The target is a tetratricopeptide repeat-containing protein from Filimonas, possibly a single domain of it.

Target sequence: MKNTARFQHAFEAANDNNNHEAAIELYNLEIINDPNNYVAWNNRGISRVQLGIEQENRDLILDGISDFRKALEIADKNSIKGHDNAEANLEWANKILTDFD

Starting nanobody, numbered sequentially along the chain: QVQLVESGGGLVQAGDSLRLACAASGITSKIYAMGWFRQAPGKEREYIARISRRNGSTYYADSVKGRYTISRDNAKNTAYLQMNSLKPEDTANYYCAARVITTSGGRLGLRRYWGQGTQVTVSS

This is the structural model for those sequences.
Amino acid sequence: MKNTARFQHAFEAANDNNNHEAAIELYNLEIINDPNNYVAWNNRGISRVQLGIEQENRDLILDGISDFRKALEIADKNSIKGHDNAEANLEWANKILTDFD
Amino acid sequence: QVQLVESGGGLVQAGDSLRLACAASGITSKIYAMGWFRQAPGKEREYIARISRRNGSTYYADSVKGRYTISRDNAKNTAYLQMNSLKPEDTANYYCAARVITTSGGRLGLRRYWGQGTQVTVSS
Repeated sequence: MKNTARFQHAFEAANDNNNHEAAIELYNLEIINDPNNYVAWNNRGISRVQLGIEQENRDLILDGISDFRKALEIADKNSIKGHDNAEANLEWANKILTDFD
Repeated sequence: QVQLVESGGGLVQAGDSLRLACAASGITSKIYAMGWFRQAPGKEREYIARISRRNGSTYYADSVKGRYTISRDNAKNTAYLQMNSLKPEDTANYYCAARVITTSGGRLGLRRYWGQGTQVTVSS
């Protein structure tokens, strides 16, 4: 799977600039261009959870959980093994929701 | 990356009140919950209260429920523990903790940061 310039810009927005709103928009475009890019789904999920915590918005955290589930679905269909960030992320996101009571 | 400093401990009489504060600094935008633990000599550390970032929802252990109130000031990144009707059994070292979401590459993580503790001693 090759990363596009758009994917790289999304990654930098989230990880270098802590700009999760910009990262989500760029991942949206990447997912439209390649809906099977499970890394884009996973990374949008991360930015949605981060933004949800910052904004105290439970629905954004749920949207991130949905993204992790989609990433897992795609990875399973393509027999990708040995590296399952989306499963770990799903577990952590559910724990974060518990603290939102 | 997150530092916690407790204050407000001391020596008080049974029946008195005391207010602890825990000031957080560093990368505080990623804190999603703050809480208090206590440890009396010879006993295991006890989880006594938590306040979440969202809506200020709270948890209290049965041992302090009704006597302790946790609150926070999100703008100051400070959590407070109001302790009323103190008993000698409340004597302990009180620790603040913060739960922080971390991210690295494609992974979320949870990290807990601890303060150094502040001593509360309640005499009869």

All structures and binding effects described here were computed, and none was measured.

Round 1 introduced S52L/N55T/R99K/T103V, and the result ranked far better than the start, becoming the working design. In CDR2, Leu52 traded a hydrogen bond to the target's Asp99 backbone for packing against Glu56 and Phe100. Thr55 hydrogen-bonded to target Glu56, where Asn55 had made no steady contact. In CDR3, Lys99 preserved the salt bridge to target Asp99, and Val103 still lay against Ile46 and Gln50, minus threonine's hydrogen bond. The pose shifted and binder Arg53 lost its salt bridge to Glu56, so the credit could not be assigned to one mutation.

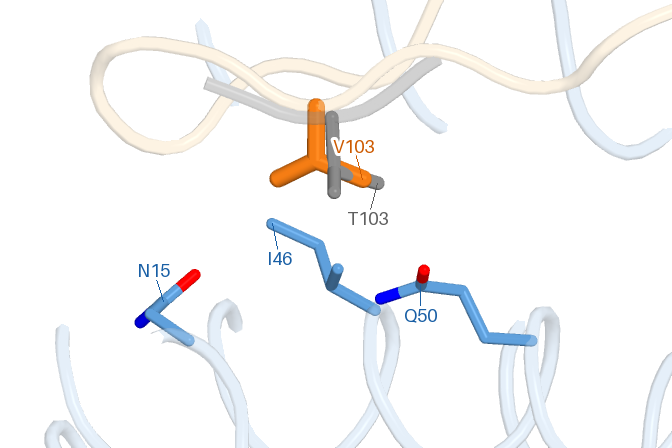
T103V beside target Asn15, Ile46 and Gln50, with the old side chain gray, the new one orange and target residues blue. Dashes in these pictures mark polar contacts in a single prediction; a bond that most other predictions lack is treated as absent in the text.

Round 2, Y32F/L108I, scored below the working design. In CDR1, Tyr32 had touched the target's Ile53, Asp99 and Phe100 and hydrogen-bonded to Asp99, whereas Phe32 retained only Ile53. In CDR3, Ile108 gained target Trp92 but stopped packing on Phe68 and Asn89. Its branch near the backbone may have suited that hydrophobic patch less well, though neither mutation was tested alone.

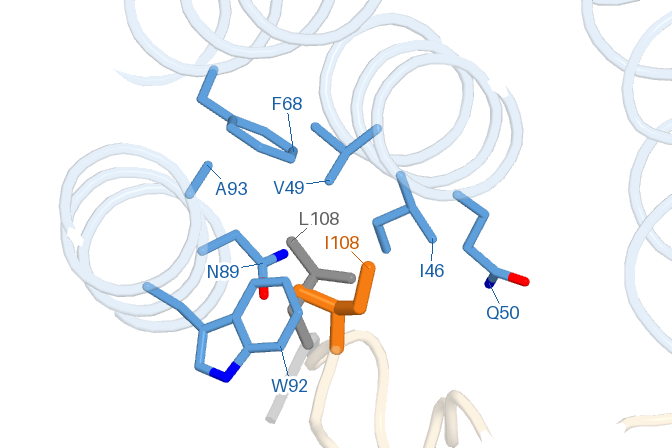
L108I among target Ile46, Val49, Phe68, Asn89 and Trp92.

T55L, in round 3, gave a better predicted binder and was carried forward. Leucine gave up threonine's side-chain hydrogen bond to target Glu56 but kept the backbone bond and the packing. Elsewhere, binder Lys30 and Arg54 formed hydrogen bonds to the target's Asn18 and Glu54 backbone, respectively. A hydroxyl was evidently unnecessary here, and a larger nonpolar group may have sat better along the glutamate's carbon chain.

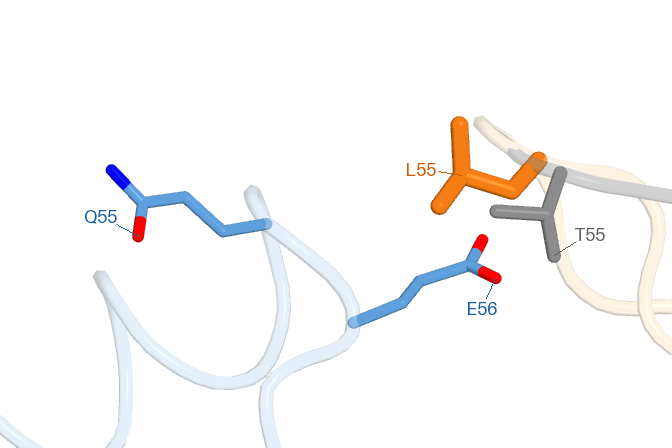
T55L next to target Gln55 and Glu56.

With I101P/G105E/L110R in round 4, the design ranked about the same, and the mutations were not kept. All lay in CDR3. Arg110 stayed against target Trp92 and added a salt bridge to Asp99. However, Pro101 lost target Ile96, Glu105 lost glycine's backbone bond to Asn85, and neighbouring Gly106 let go of Asn42. Gains and losses may have cancelled.

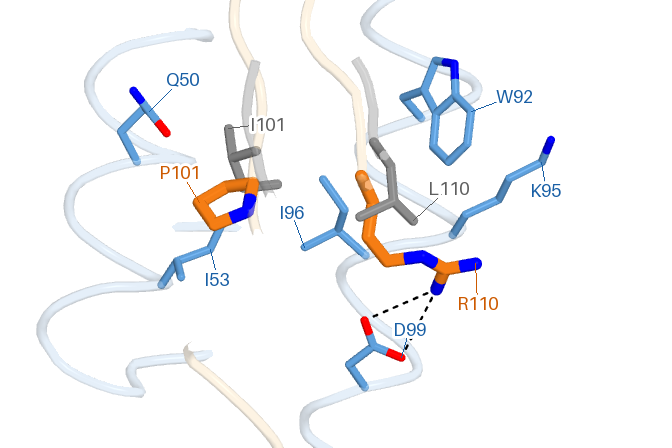
L110R and I101P near target Ile53, Trp92, Ile96 and Asp99.

Round 5 tried L52S/I101L, which ranked far worse. Ser52 hydrogen-bonded to target Glu56 but no longer packed against it or Phe100. Leu101 held on to target Ile53 while exchanging Ile96 for Gln50. Losing the nonpolar cover over Phe100 seemed the likelier cost, as the other mutation was conservative.

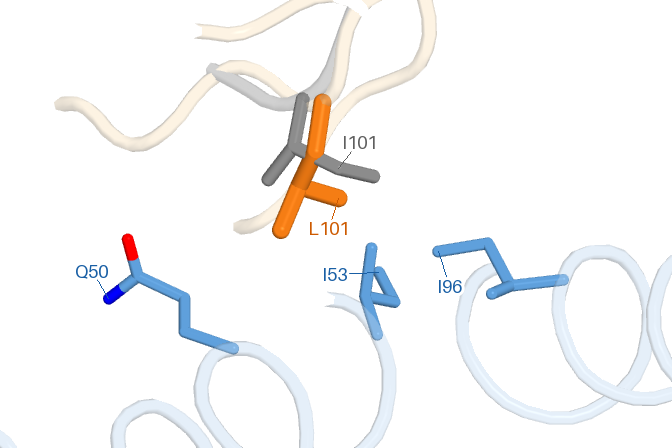
I101L with target Gln50, Ile53 and Ile96.

In round 6, A33V/G109S/L110V scored above the working design and replaced it. Ser109 rested on target Trp92, which glycine had only grazed, and Val110 touched Ile96 as well as Trp92. Val33 in CDR1 just brushed target Asp99. Binder Leu108 also picked up Trp92, and Arg50 bonded to the target's Asp101 backbone, although Ile101 slipped off Ile96. Fuller enclosure of the tryptophan by CDR3 was a plausible source of the gain.

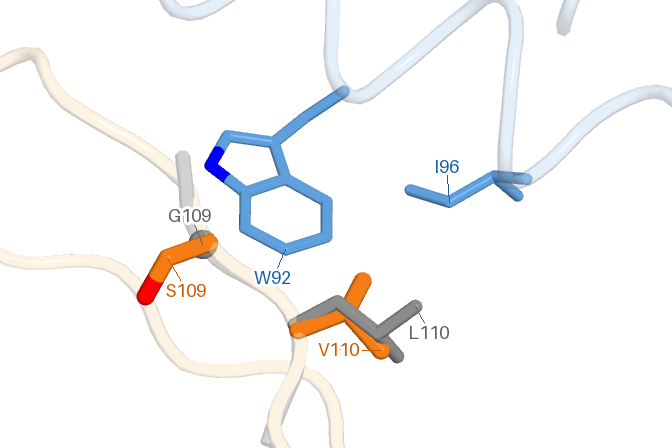
L110V and G109S against target Trp92 and Ile96.

V33F/R50K/L52I left the ranking essentially unchanged in round 7 and was set aside. Phe33 packed on target Asp99 more fully than valine had. In CDR2, Lys50 kept arginine's bond to the target's Asp99 backbone but lost the one to Asp101. Ile52 made the same contacts as leucine, suggesting that hydrophobic bulk mattered more there than exact shape.

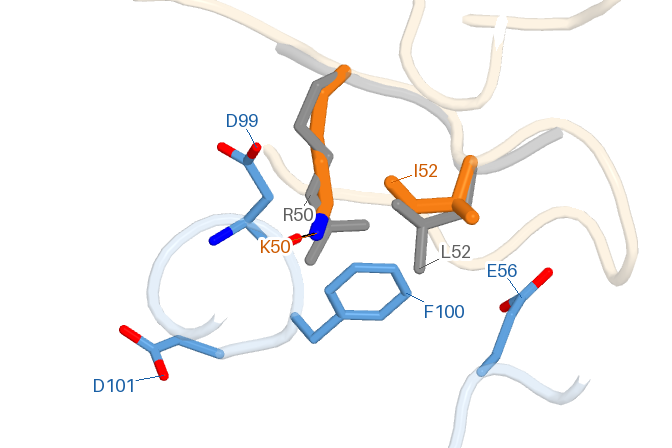
L52I and R50K beside target Glu56, Asp99, Phe100 and Asp101.

Round 8 brought R54S/R112E, a better predicted binder that became the working design. Ser54 preserved arginine's packing on target Glu54 and the hydrogen bond to its backbone, but lost a backbone bond to Glu56. Binder Ser57 now engaged that glutamate through both backbone and side chain, while Leu108 left target Ile46. Position 112 in CDR3 made no steady contact before or after. The smaller Ser54 may have let CDR2 settle differently, but the two mutations were not separated.

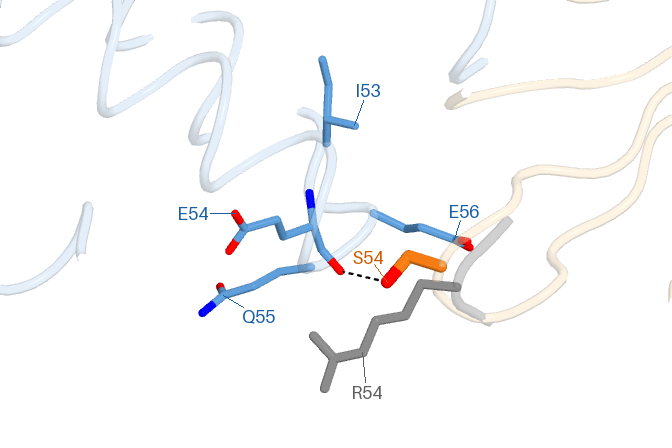
R54S alongside target Ile53, Glu54, Gln55 and Glu56.

The round 9 variant, L52P/V103F/R107L/S109G, scored far below the working design. Phe103 extended valine's contacts to the target's Asn15 and His20, but Leu107 lost arginine's hydrogen bond to Asn85, and Gly109 hardly reached Trp92. Pro52 gave up leucine's packing on target Glu56 and Phe100, and binder Ser54 and Leu55 lost their hydrogen bonds to the target. Proline's constrained backbone may have distorted CDR2.

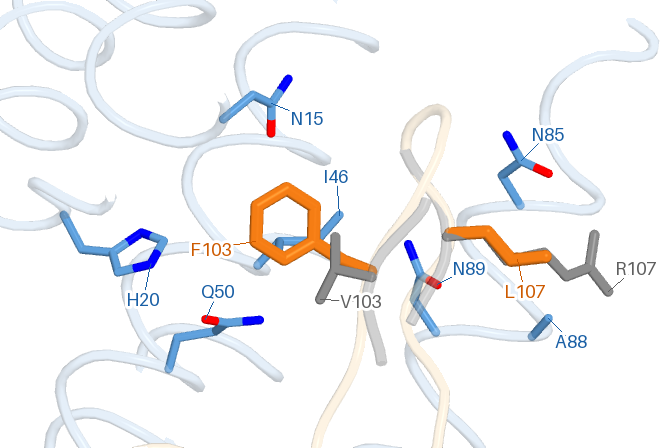
V103F and R107L near target Asn15, His20, Ile46, Gln50 and Asn85.

Round 10 combined L52G/S54R/L55D/G105N and produced a poorer predicted binder. Gly52 scarcely touched the target, and Asp55 lost all of leucine's contacts with Gln55 and Glu56, perhaps repelled by the glutamate. Arg54 engaged target Glu56 in place of Glu54, while binder Gly56 and Ser57 each lost a hydrogen bond to Glu56. Asn105 retained the backbone bond to target Asn85, which pointed to CDR2 as the trouble.

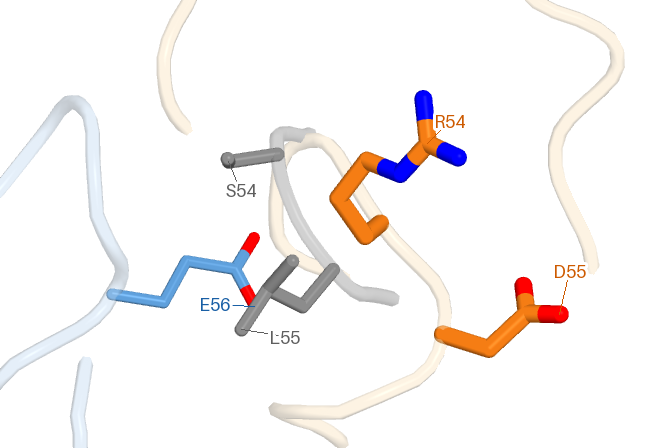
S54R and L55D at target Glu56, with the old binder laid onto the new pose.

L52M alone, in round 11, scored level with the working design, and leucine stayed. Methionine packed on the target's Glu56 and Phe100 just as leucine had, supporting the idea that this site accepted several similarly sized hydrophobic side chains.

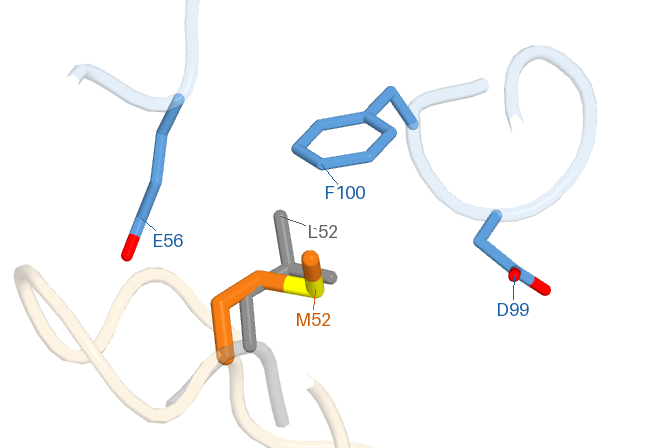
L52M beside target Glu56, Asp99 and Phe100.

In round 12, Y32F/R53P/G56R/G105D ranked far worse. Phe32 kept tyrosine's packing but not its hydrogen bond to target Asp99, and Asp105 kept the backbone bond to Asn85. Pro53, like the arginine before it, made only glancing contact. Arg56 lost glycine's backbone bond to target Glu56, and the hydrogen bonds from binder Ser54 to Glu54 and Leu55 to Glu56 also went. Adding a proline and removing a glycine may have upset the CDR2 turn.

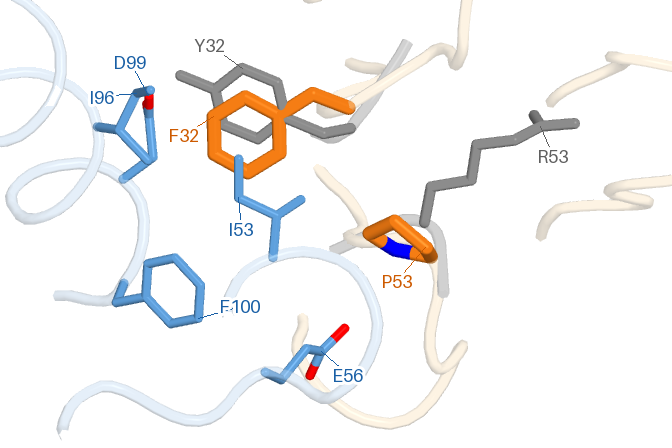
Y32F and R53P near target Ile53, Glu56, Ile96, Asp99 and Phe100.

K30S/L52S/I101L/V110L made for a far poorer predicted binder in round 13. Ser30 in CDR1 only skimmed the target, where lysine had made no steady contact. Leu101 firmed up a light contact with target Ile96, while Leu110 lost that residue and kept Trp92. Ser52 made no lasting contact, the pose shifted, and binder Tyr32 came off Phe100. As in round 5, serine at 52 accompanied a large drop.

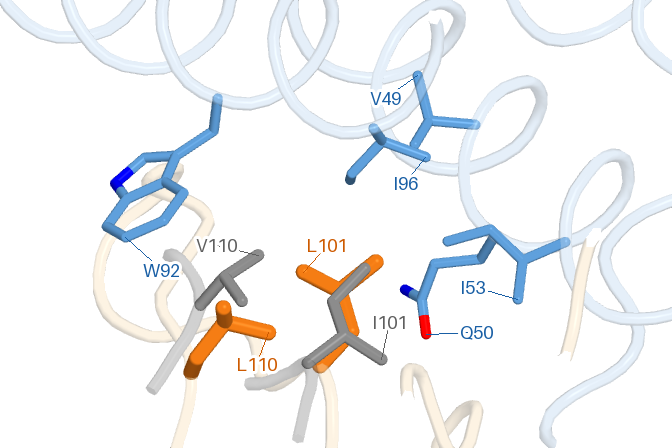
I101L and V110L among target Val49, Gln50, Ile53, Trp92 and Ile96.

Round 14 tested I101L by itself, and it ranked about the same, so it was not adopted. Both side chains only brushed the target around Ile53 and Ile96, and binder Leu108 regained Ile46. This strengthened the inference that L52S, rather than I101L, had driven the drop in round 5 and contributed to the one in round 13.

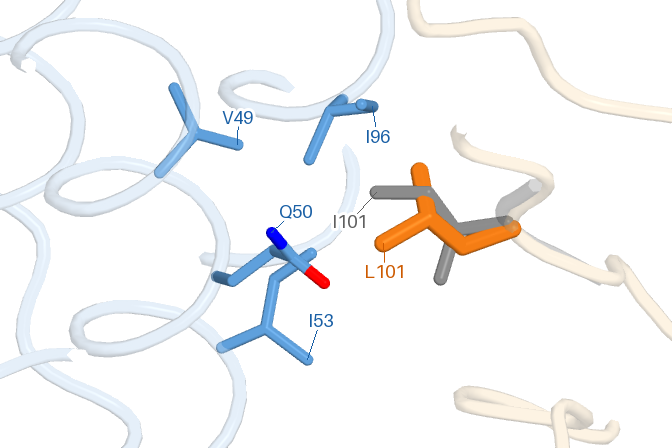
I101L with target Val49, Gln50, Ile53 and Ile96.

Y32E/L52Q/L55V/S109T followed in round 15 and scored far below the working design. No reliable pose emerged, so contacts could not explain the result. On chemical grounds, replacing Tyr32 and Leu52 with polar groups would have stripped the cover from target Phe100, and Glu32 would have brought a negative charge close to Asp99.

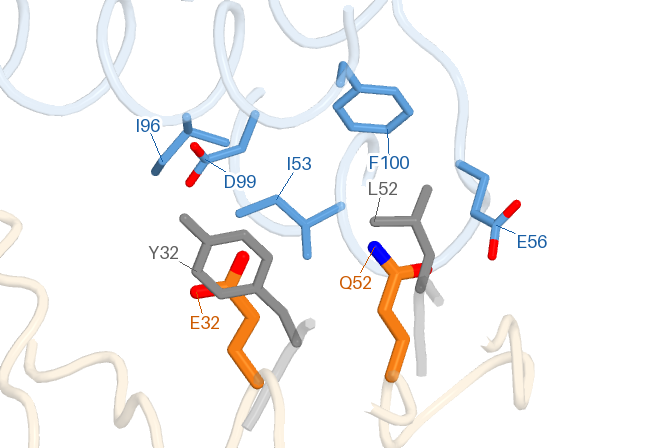
Y32E and L52Q with target Ile53, Glu56, Ile96, Asp99 and Phe100.

Round 16, Y32W/V33Y/G56H/K99Y, ranked far worse. The nanobody docked differently, with Trp32 on target Gln50 instead of tyrosine's usual patch and Tyr33 grazing Ile53. His56 lost glycine's bond to target Glu56, and Tyr99 lay on Trp92 and Ile96, with lysine's salt bridge to Asp99 gone. The larger rings probably did not fit the earlier arrangement.

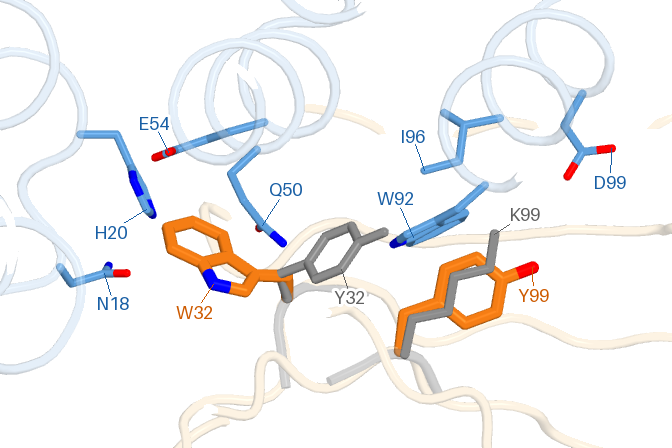
Y32W and K99Y near target Gln50, Trp92, Ile96 and Asp99, with the old binder laid onto the new pose.

In round 17, Y32F/L108F was neither a better nor a poorer predicted binder, and it was not kept. Phe32 retained tyrosine's packing without the hydrogen bond to target Asp99. Phe108 kept leucine's contacts and added target Ala93, while binder Gly105 lost its bond to Asn85. Unless the effects offset each other, the hydroxyl at 32 was dispensable, which would make L108I the likelier cause of the loss in round 2.

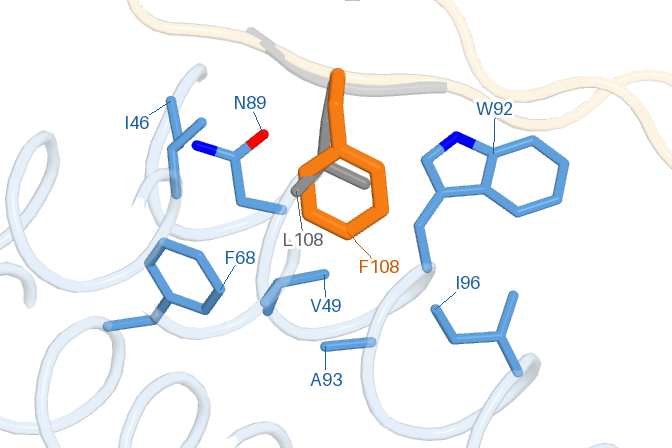
L108F among target Val49, Phe68, Asn89, Trp92 and Ala93.

The best design overall was the one from round 8, carrying A33V/S52L/R54S/N55L/R99K/T103V/G109S/L110V/R112E. It ranked far better than the start, with a confidently predicted interface.

Final sequence: QVQLVESGGGLVQAGDSLRLACAASGITSKIYVMGWFRQAPGKEREYIARILRSLGSTYYADSVKGRYTISRDNAKNTAYLQMNSLKPEDTANYYCAAKVITVSGGRLSVREYWGQGTQVTVSS

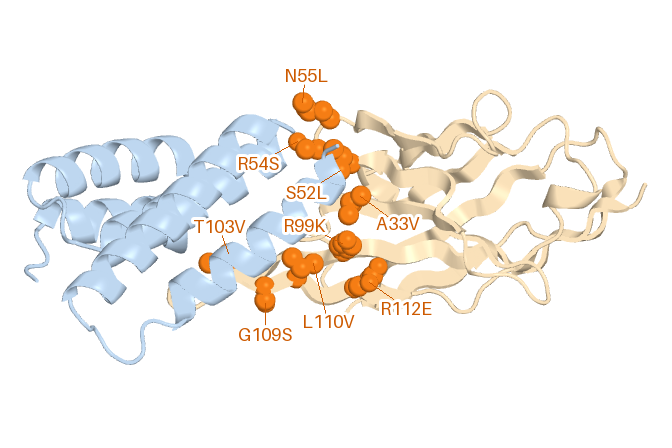
The final complex, with the target pale blue, the binder pale orange and side chains that differ from the start as orange spheres.

The predictions favored a binder that covered two hydrophobic areas of this target. Around the target's Ile53, Ile96 and Phe100, that meant tyrosine or phenylalanine at binder position 32 and leucine, isoleucine or methionine at 52. Around Val49, Phe68 and Trp92, it meant leucine or phenylalanine at 108, supported by the compact Ser109 and Val110, with Val103 on nearby Ile46.

Polar contacts framed this packing. Binder Lys99 paired with target Asp99, while Arg107 and the backbone of residues 105, 106 and 108 bonded to the target's Asn42, Asn85 and Asn89. CDR2 held the target's Glu54 to Glu56 stretch with a small Ser54, a nonpolar Leu55, Gly56 and Ser57.

The predictions argued against small or polar residues at 52, proline in CDR2, bulky replacements for Gly56, acidic groups at 32 or 55, and several large rings added together. Most of these appeared only in combinations, so the evidence against each was indirect, and it was strongest against losing the hydrophobic side chain at 52.